# A minibinder for chorismate lyase

The target is chorismate lyase from a Gammaproteobacteria bacterium.

Target sequence: MIKNNVKILRKLTEKRKLDRSCSSVEESLPPFLRAVLLADGTVTSLISAFMGEEIDVLTVEQSFIKMPEELSFLELEKDANAFVRKVNLIGRTTNKQYAYAESLLNPAFIEEDLFRALTNEGVGMGAVLRNKAQGSYREIINIDDTSTKIAERTYAVYLNGRPCILITEAFTIDNF

Starting binder sequence: MVDLSDVDVENLSDEEFKKAFRKKADEEKLPGQPEFKGLSDEAFEEKFKEQGEGYREWYIQKNR

Computed backbone of the complex, before any changes:
Amino acid sequence: MIKNNVKILRKLTEKRKLDRSCSSVEESLPPFLRAVLLADGTVTSLISAFMGEEIDVLTVEQSFIKMPEELSFLELEKDANAFVRKVNLIGRTTNKQYAYAESLLNPAFIEEDLFRALTNEGVGMGAVLRNKAQGSYREIINIDDTSTKIAERTYAVYLNGRPCILITEAFTIDNF
Amino acid sequence: MVDLSDVDVENLSDEEFKKAFRKKADEEKLPGQPEFKGLSDEAFEEKFKEQGEGYREWYIQKNR
């Protein structure tokens, strides 16, 4: 049994492809969450501003892993040294879990100071990228809003034109 | 990331690296790698067996 099964890798292994459809469940999702799913800014700042509380980024787990199979999108061969980071986004005052996020990083293409910042406890990826990787950009790969409890998106972060990070964010619908 | 800037990682044996890594993780005063801090001998050995090679490879590569 693979202990470090990243949700992104599991989706690819199951050969699941979800067409992008942000309007298919608009009436079933809170309006603010619909905006969050499409945002290309710092999600923690958006949630903090709208909900009126600070958001803590709490590390569930992070570690280097050996890739169980190739992921050519990130130029990761089987057995390559990759990094997984799993965090919860928790409302400081309410203890609400707004989101759970998994990130898969290819450290070979991430500069050392940036990599250290991206893996620090308590720091959100968006804020780090804004401060230390101003030329970076995001691409939304997939939005999955078919569950009544979780709305999910996957996006890639490009550094110097190369996709180096995949992030899956699972938002707890009832807390929006 | 545990701060190993004062450790010559490339020239350490596997056991020497493990000991240095654990010492620095236990001494860490700021948020960084809390998942290795303060573990029992058994818990540290299990976690380091699983993850330690990846950390060592990264530190070696950053020293060129």

Every structure here, and every rise, fall or lack of change in affinity, is computed rather than measured.

## The binder's loops and position 58

Round 1 tests P31S, and predicted affinity is essentially unchanged. The binder's Pro31, in a loop, rests against target Glu121, whereas the smaller, more flexible serine only grazes target Asn120. The proline's contact seems to contribute little, and the starting design remains the incumbent.

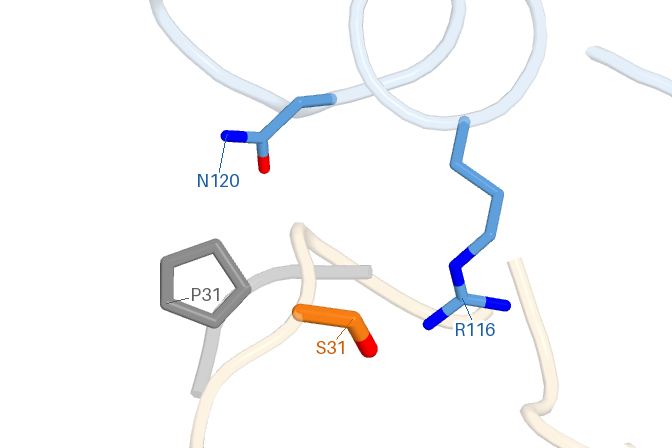
P31S near target Arg116 and Asn120, with the old binder laid onto the new pose, the old side chain gray, the new one orange and target residues blue. These views use one predicted model apiece and draw its polar contacts as dashes; the text follows the consensus of the predictions, so the two can differ.

With W58V in round 2, predicted affinity decreases. Trp58, on the binder's helix 2, lies against target Phe64, Glu112, Phe115 and Arg116, spanning a strand and a helix. The valine variant has no reliable pose. A short, branched side chain probably cannot cover the surface that the broad indole ring does, and the edit is dropped.

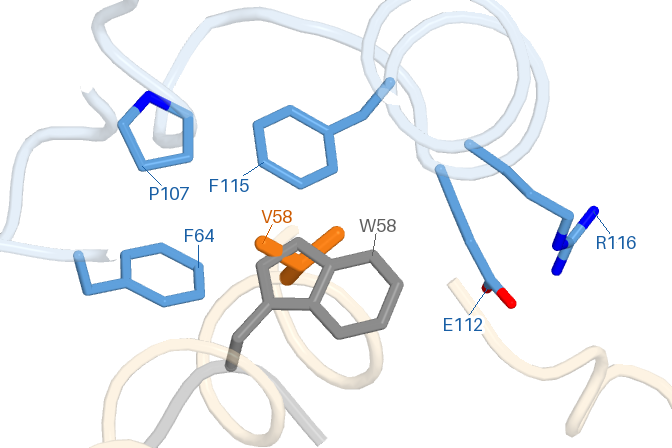
W58V with target Phe64, Pro107, Glu112, Phe115 and Arg116.

Round 3 makes M1Q at the binder's N terminus, and predicted affinity falls. Met1 nestles against target Phe64, Phe83, Phe115 and Arg116, a largely aromatic setting that suits a flexible, nonpolar chain. Glutamine is similar in length but ends in an amide that prefers water or hydrogen-bond partners. That mismatch may be why the variant cannot be placed with confidence. Met1 stays.

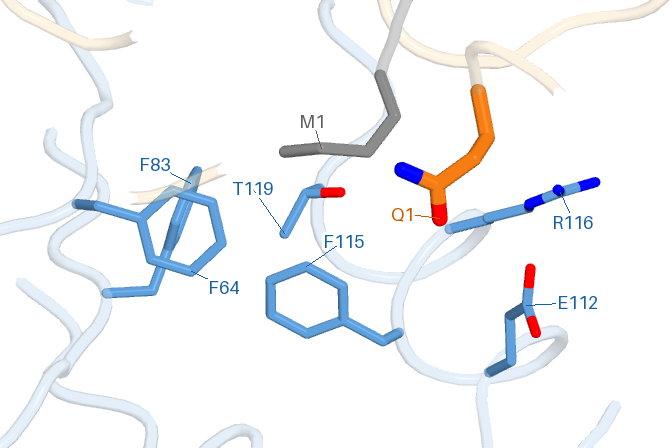
M1Q with target Phe64, Phe83, Glu112, Phe115, Arg116 and Thr119.

In round 4, W58M brings a large decrease in predicted affinity. The tryptophan's contacts with target Phe64, Phe115 and their neighbours give way to an uncertain pose. Since methionine and valine are both nonpolar, hydrophobicity alone appears insufficient here, and a flat, rigid ring may be what matters. The incumbent keeps Trp58.

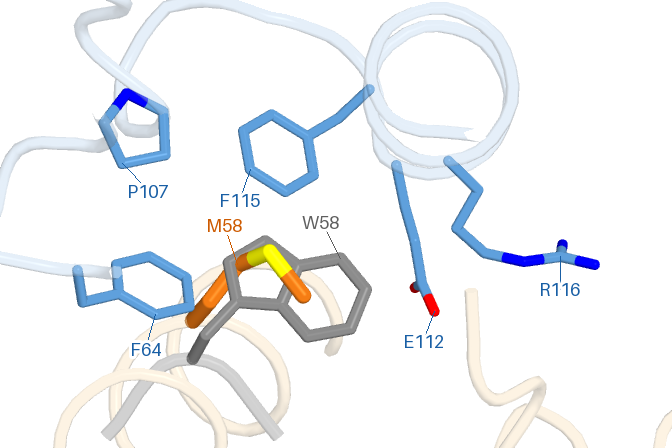
W58M with target Phe64, Pro107, Glu112, Phe115 and Arg116.

Round 5 introduces E35L, which lowers predicted affinity. The binder's Glu35 sits in a loop and only brushes target Gln62, yet with leucine no dependable pose emerges. So light a contact does not explain the loss, and the edit is set aside.

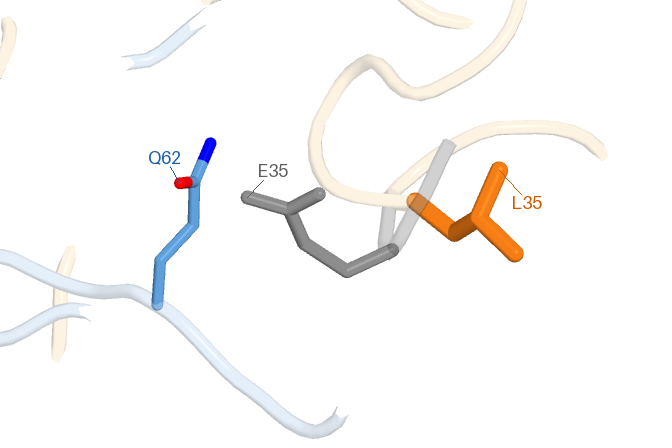
E35L near target Gln62, with the variant laid onto the earlier design's pose.

Predicted affinity also decreases with E35M in round 6. Again the faint contact with target Gln62 is replaced by an unsettled pose. Both a branched and an unbranched nonpolar side chain fare worse than glutamate, which suggests that this loop position prefers polarity or negative charge. Glu35 is retained.

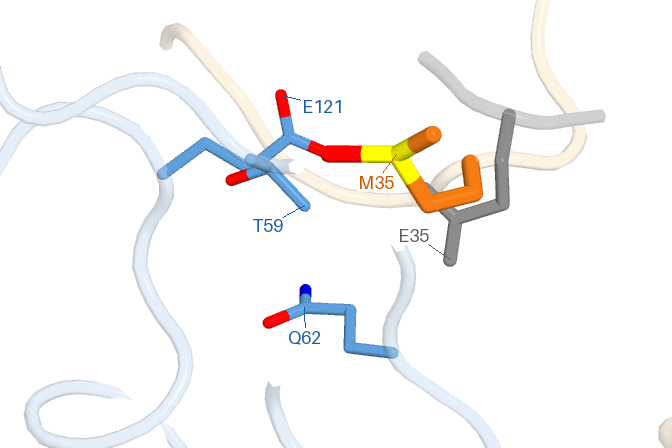
E35M with target Thr59, Gln62 and Glu121.

## Helix 2 and the target's strands

Round 7 tries E50W, and predicted affinity decreases. Glu50, on the binder's helix 2, has no lasting contact with the target, and the tryptophan variant has no trustworthy pose. No lost contact accounts for this, although so bulky a ring may be hard to accommodate. The incumbent stands.

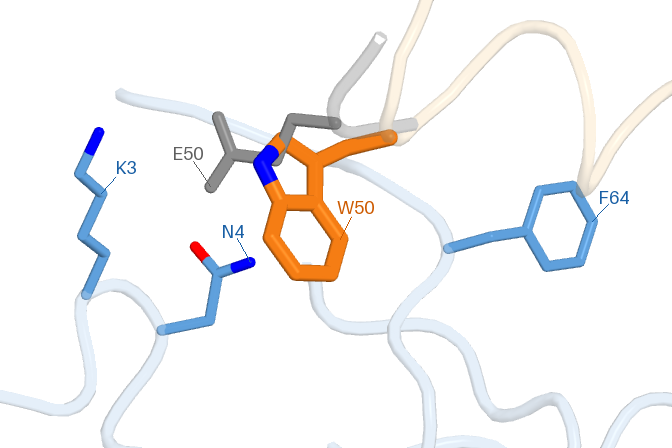
E50W with target Lys3, Asn4 and Phe64, the variant laid onto the earlier design's pose.

Round 8 combines E50K and Y55F, leaving predicted affinity about level. The binder shifts, and its Lys50 forms a backbone-to-backbone hydrogen bond with target Phe64. Its Tyr55 lay against target Phe64 and Phe83, but Phe55, lacking the hydroxyl, meets target Arg116 instead.

Elsewhere, binder Glu35 and Lys47 reach target Glu121, the lysine through a salt bridge, and binder Gln51 trades packing on target Ser63 for a hydrogen bond to the backbone of target Gln62. Binder Met1 leaves target Phe64 and Phe115. Gains and losses appear to cancel, and neither edit is kept.

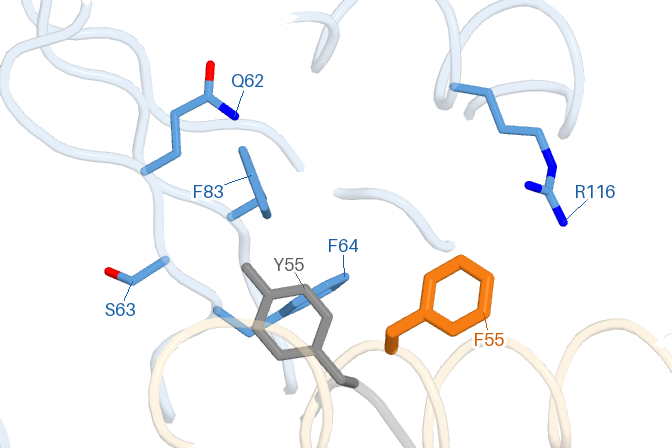
Y55F with target Gln62, Ser63, Phe64, Phe83 and Arg116.

P34K and Y55G arrive together in round 9, and predicted affinity drops sharply. The binder's loop residue Pro34 makes only glancing contact with target Glu121, while its Tyr55 lies on target Phe64 and Phe83. The variant yields no reliable pose. Glycine removes the ring and tends to weaken helices, a plausible cause, but replacing the proline could also disturb the loop. Both edits are discarded.

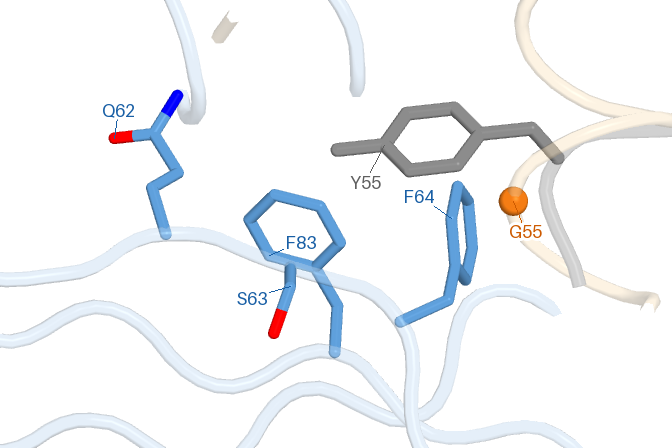
Y55G with target Gln62, Ser63, Phe64 and Phe83.

The edit in round 10 is E53L, and predicted affinity goes down. Glu53, on binder helix 2, lies just within reach of target Lys66, and with leucine the pose becomes uncertain. Opposite charges attract even without close packing, so the glutamate may contribute more than its slight contact suggests. It stays.

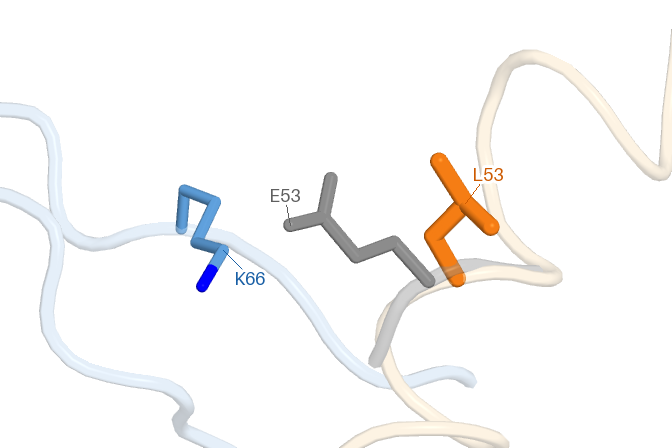
E53L near target Lys66.

Round 11 pairs Q51T with E57Y, and the result is a decrease in predicted affinity. On binder helix 2, Gln51 rests on target Ser63 and Glu57 forms a salt bridge with target Lys66. The variant cannot be placed reliably. Threonine has less reach than glutamine, and tyrosine lacks the charge for a salt bridge, so either could be responsible. Neither is carried forward.

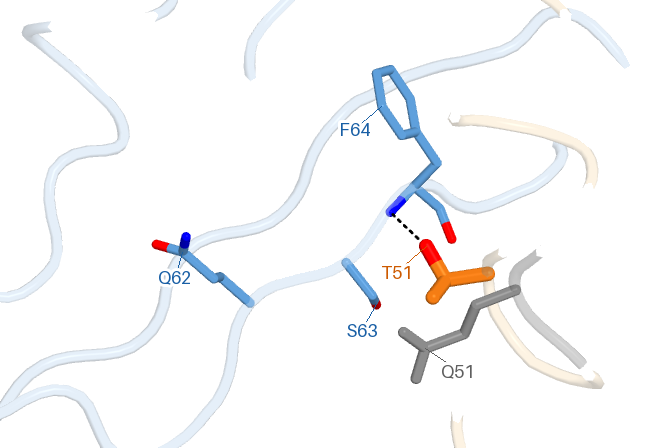
Q51T with target Gln62, Ser63 and Phe64.

For E50I in round 12, predicted affinity holds roughly steady. Where the binder's glutamate made no stable contact, isoleucine packs against target Phe64 and Ile65. The pose shifts, letting the backbones of binder Pro31 and Gly32 hydrogen-bond to target Gln62 and bringing binder Pro34 against target Ser63. Additional contacts need not improve a prediction, and the incumbent is unchanged.

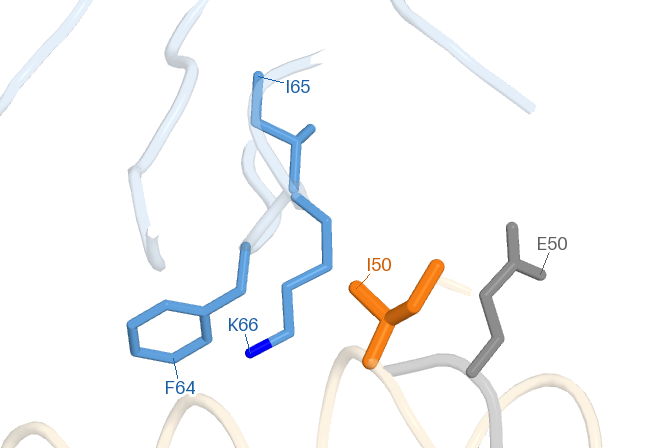
E50I with target Phe64, Ile65 and Lys66, the old binder laid onto the new pose.

Round 13 makes P31N and G54L, and predicted affinity increases. In the binder's loop, Asn31 gives up the proline's packing on target Glu121 and only skims target Asn120. On helix 2, Gly54 offered just a backbone hydrogen bond to target Asn81. Leu54 keeps that bond and adds packing against target Phe64, Lys66 and Asn81.

The pose shifts as well. Binder Met1 gains a backbone-to-backbone hydrogen bond with target Thr119, binder Asp3 forms a salt bridge with target Arg116, and binder Gln51 hydrogen-bonds to the backbone of target Phe64. Binder Trp58 loses contact with target Arg116. Leucine plausibly fills empty space and steadies the helix, but neither edit is tested alone, so the credit belongs to the pair. Both enter the new incumbent.

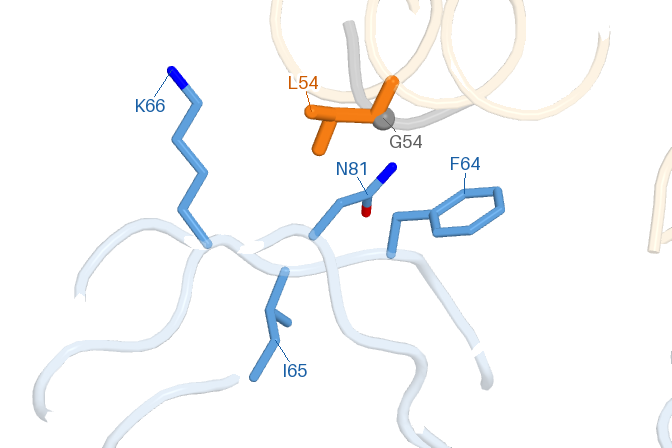
G54L with target Phe64, Ile65, Lys66 and Asn81.

## The two ends of the binder and the target's helix

Round 14 applies Q61R, with no appreciable change in predicted affinity. Near the end of binder helix 2, glutamine and arginine alike only graze target Ala108. Binder Asn31 and Gln33 gain backbone-to-backbone hydrogen bonds with target Thr59, and Asn31 also bonds to the backbone of target Val57. Meanwhile, binder Gln51 leaves target Ser63, and binder Lys62 loses its bond to the backbone of target Ala108. The added charge finds no evident partner, and the edit is not kept.

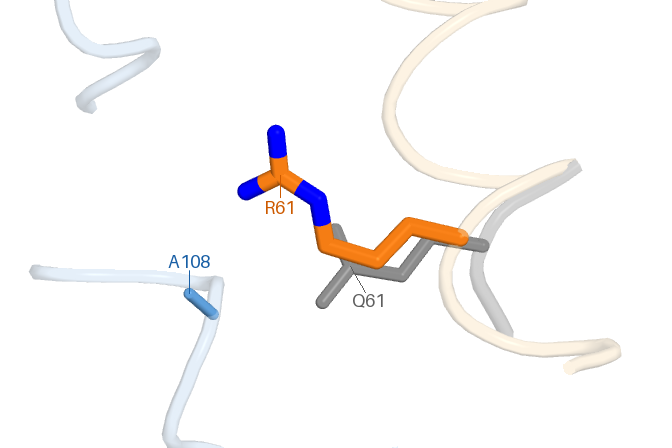
Q61R beside target Ala108.

With W58F in round 15, predicted affinity rises. In the incumbent, binder Trp58 packs against target Phe64, Pro107, Glu112 and Phe115 and hydrogen-bonds to the backbone of Pro107. Phenylalanine keeps that packing but cannot make the bond. Binder Lys62 also loses its bond to target Ala108, and binder Asp3 comes close to the like charge of target Glu112.

These changes do not themselves explain a gain, though the smaller ring may fit more comfortably. Together with the valine and methionine results on the starting design, the outcome suggests that an aromatic ring matters more here than the indole's hydrogen bond. Phe58 joins the incumbent.

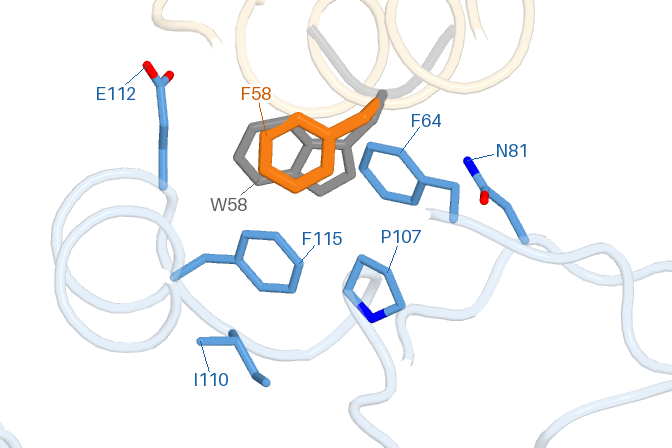
W58F with target Phe64, Asn81, Pro107, Ile110, Glu112 and Phe115.

Round 16 tests M1H, and predicted affinity decreases steeply. The binder's Met1 now lies against target Phe64, Phe115 and Arg116, with its backbone hydrogen-bonded to target Thr119. The histidine variant has no dependable pose. Like glutamine, histidine puts polar atoms into an aromatic patch that seems to prefer a pliable, nonpolar chain. Met1 remains.

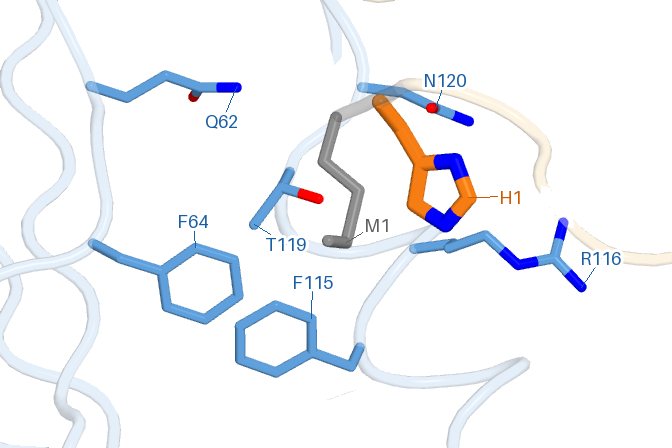
M1H with target Gln62, Phe64, Phe115, Arg116, Thr119 and Asn120, the variant laid onto the earlier design's pose.

## The binder's helices

In round 17, E50D causes a large fall in predicted affinity. Binder Glu50 still has no steady partner, and aspartate merely brushes the target's own Met1. The losses lie elsewhere: binder Met1 gives up its backbone-to-backbone bond with target Thr119, binder Pro34 leaves target Thr59, and binder Gln51 stops packing on target Phe64. Aspartate suits helices less well than glutamate and may unsettle helix 2, though the local contacts do not establish a cause. The edit is dropped.

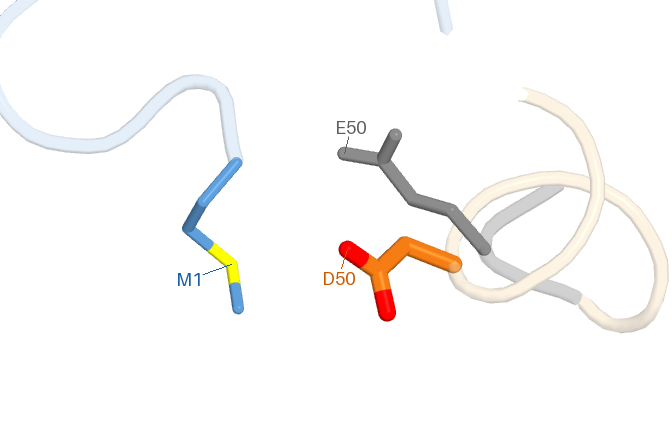
E50D near the target's Met1.

Y59A follows in round 18 and reduces predicted affinity. Tyr59, on binder helix 2, leans against target Glu112, whereas alanine makes no lasting contact. The ring probably helps cover this side of the target's helix, which a methyl group cannot reach. The incumbent keeps its tyrosine.

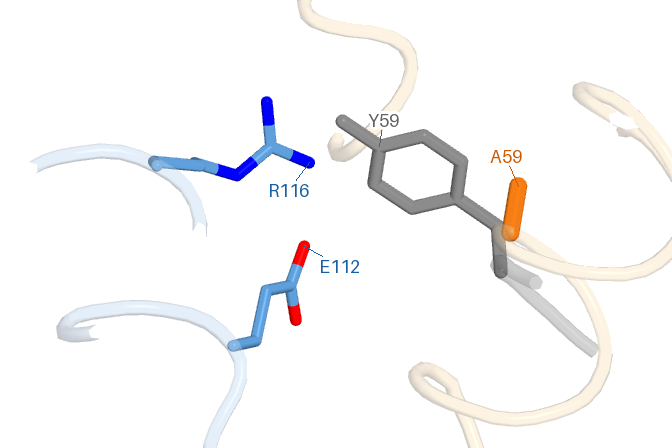
Y59A with target Glu112 and Arg116.

Round 19 makes D26E, and predicted affinity increases greatly. Position 26 is on binder helix 1, and neither acid has a steady contact with the target. Elsewhere, the backbone of binder Met1 gains a hydrogen bond to target Asn120 and loses one to the side chain of target Thr119. Binder Asn31 forms backbone hydrogen bonds with target Thr59, while binder Pro34 moves off that residue.

Glutamate's greater helix preference may stabilize the binder and help position the following loop. This is an inference, since the contacts alone do not account for so large a gain. The variant becomes the incumbent.

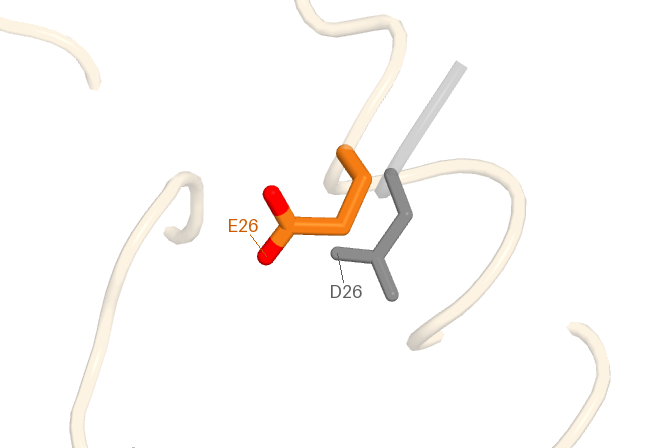
D26E, with no target residue close enough to be drawn.

## The resulting interface

The best design carries D26E, P31N, G54L and W58F. Its predicted affinity is far higher than that of the starting design, and its interface is modelled with confidence.

Final binder sequence: MVDLSDVDVENLSDEEFKKAFRKKAEEEKLNGQPEFKGLSDEAFEEKFKEQGELYREFYIQKNR

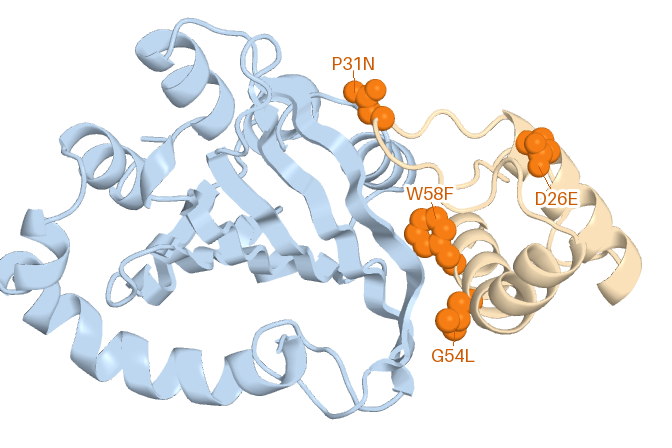
The whole final complex, with the target pale blue, the binder pale orange and the side chains that differ from the start shown as orange spheres.

The predictions favor a binder that surrounds target Phe64 and neighbouring Phe115 with nonpolar side chains. Binder position 1 does best with flexible methionine, and position 58 with an aromatic ring, phenylalanine being the best tried. Leu54, introduced together with Asn31, extends the packing to target Ile65, Lys66 and Asn81. Binder Tyr55 covers target Phe64, and binder Tyr59 covers target Glu112.

Around this core, the modelled complex relies on polar groups, many paired with the target's backbone. Binder Asn31 and Gln33 bond through their own backbones to target Thr59. Binder Glu35, Gln51 and Lys62 reach the target backbone at Gln62, at Phe64, and at Pro107 and Ile110, respectively, while binder Asp3 forms a salt bridge with target Arg116.

On the binder, the predictions argue against polar replacements for Met1, non-aromatic residues at 58, alanine at 59, nonpolar replacements for Glu35 or Glu53, and tryptophan at 50. The pairs P34K with Y55G and Q51T with E57Y are also disfavored. Helical positions without steady target contact deserve attention too: at both 26 and 50, the predictions strongly favor glutamate over aspartate.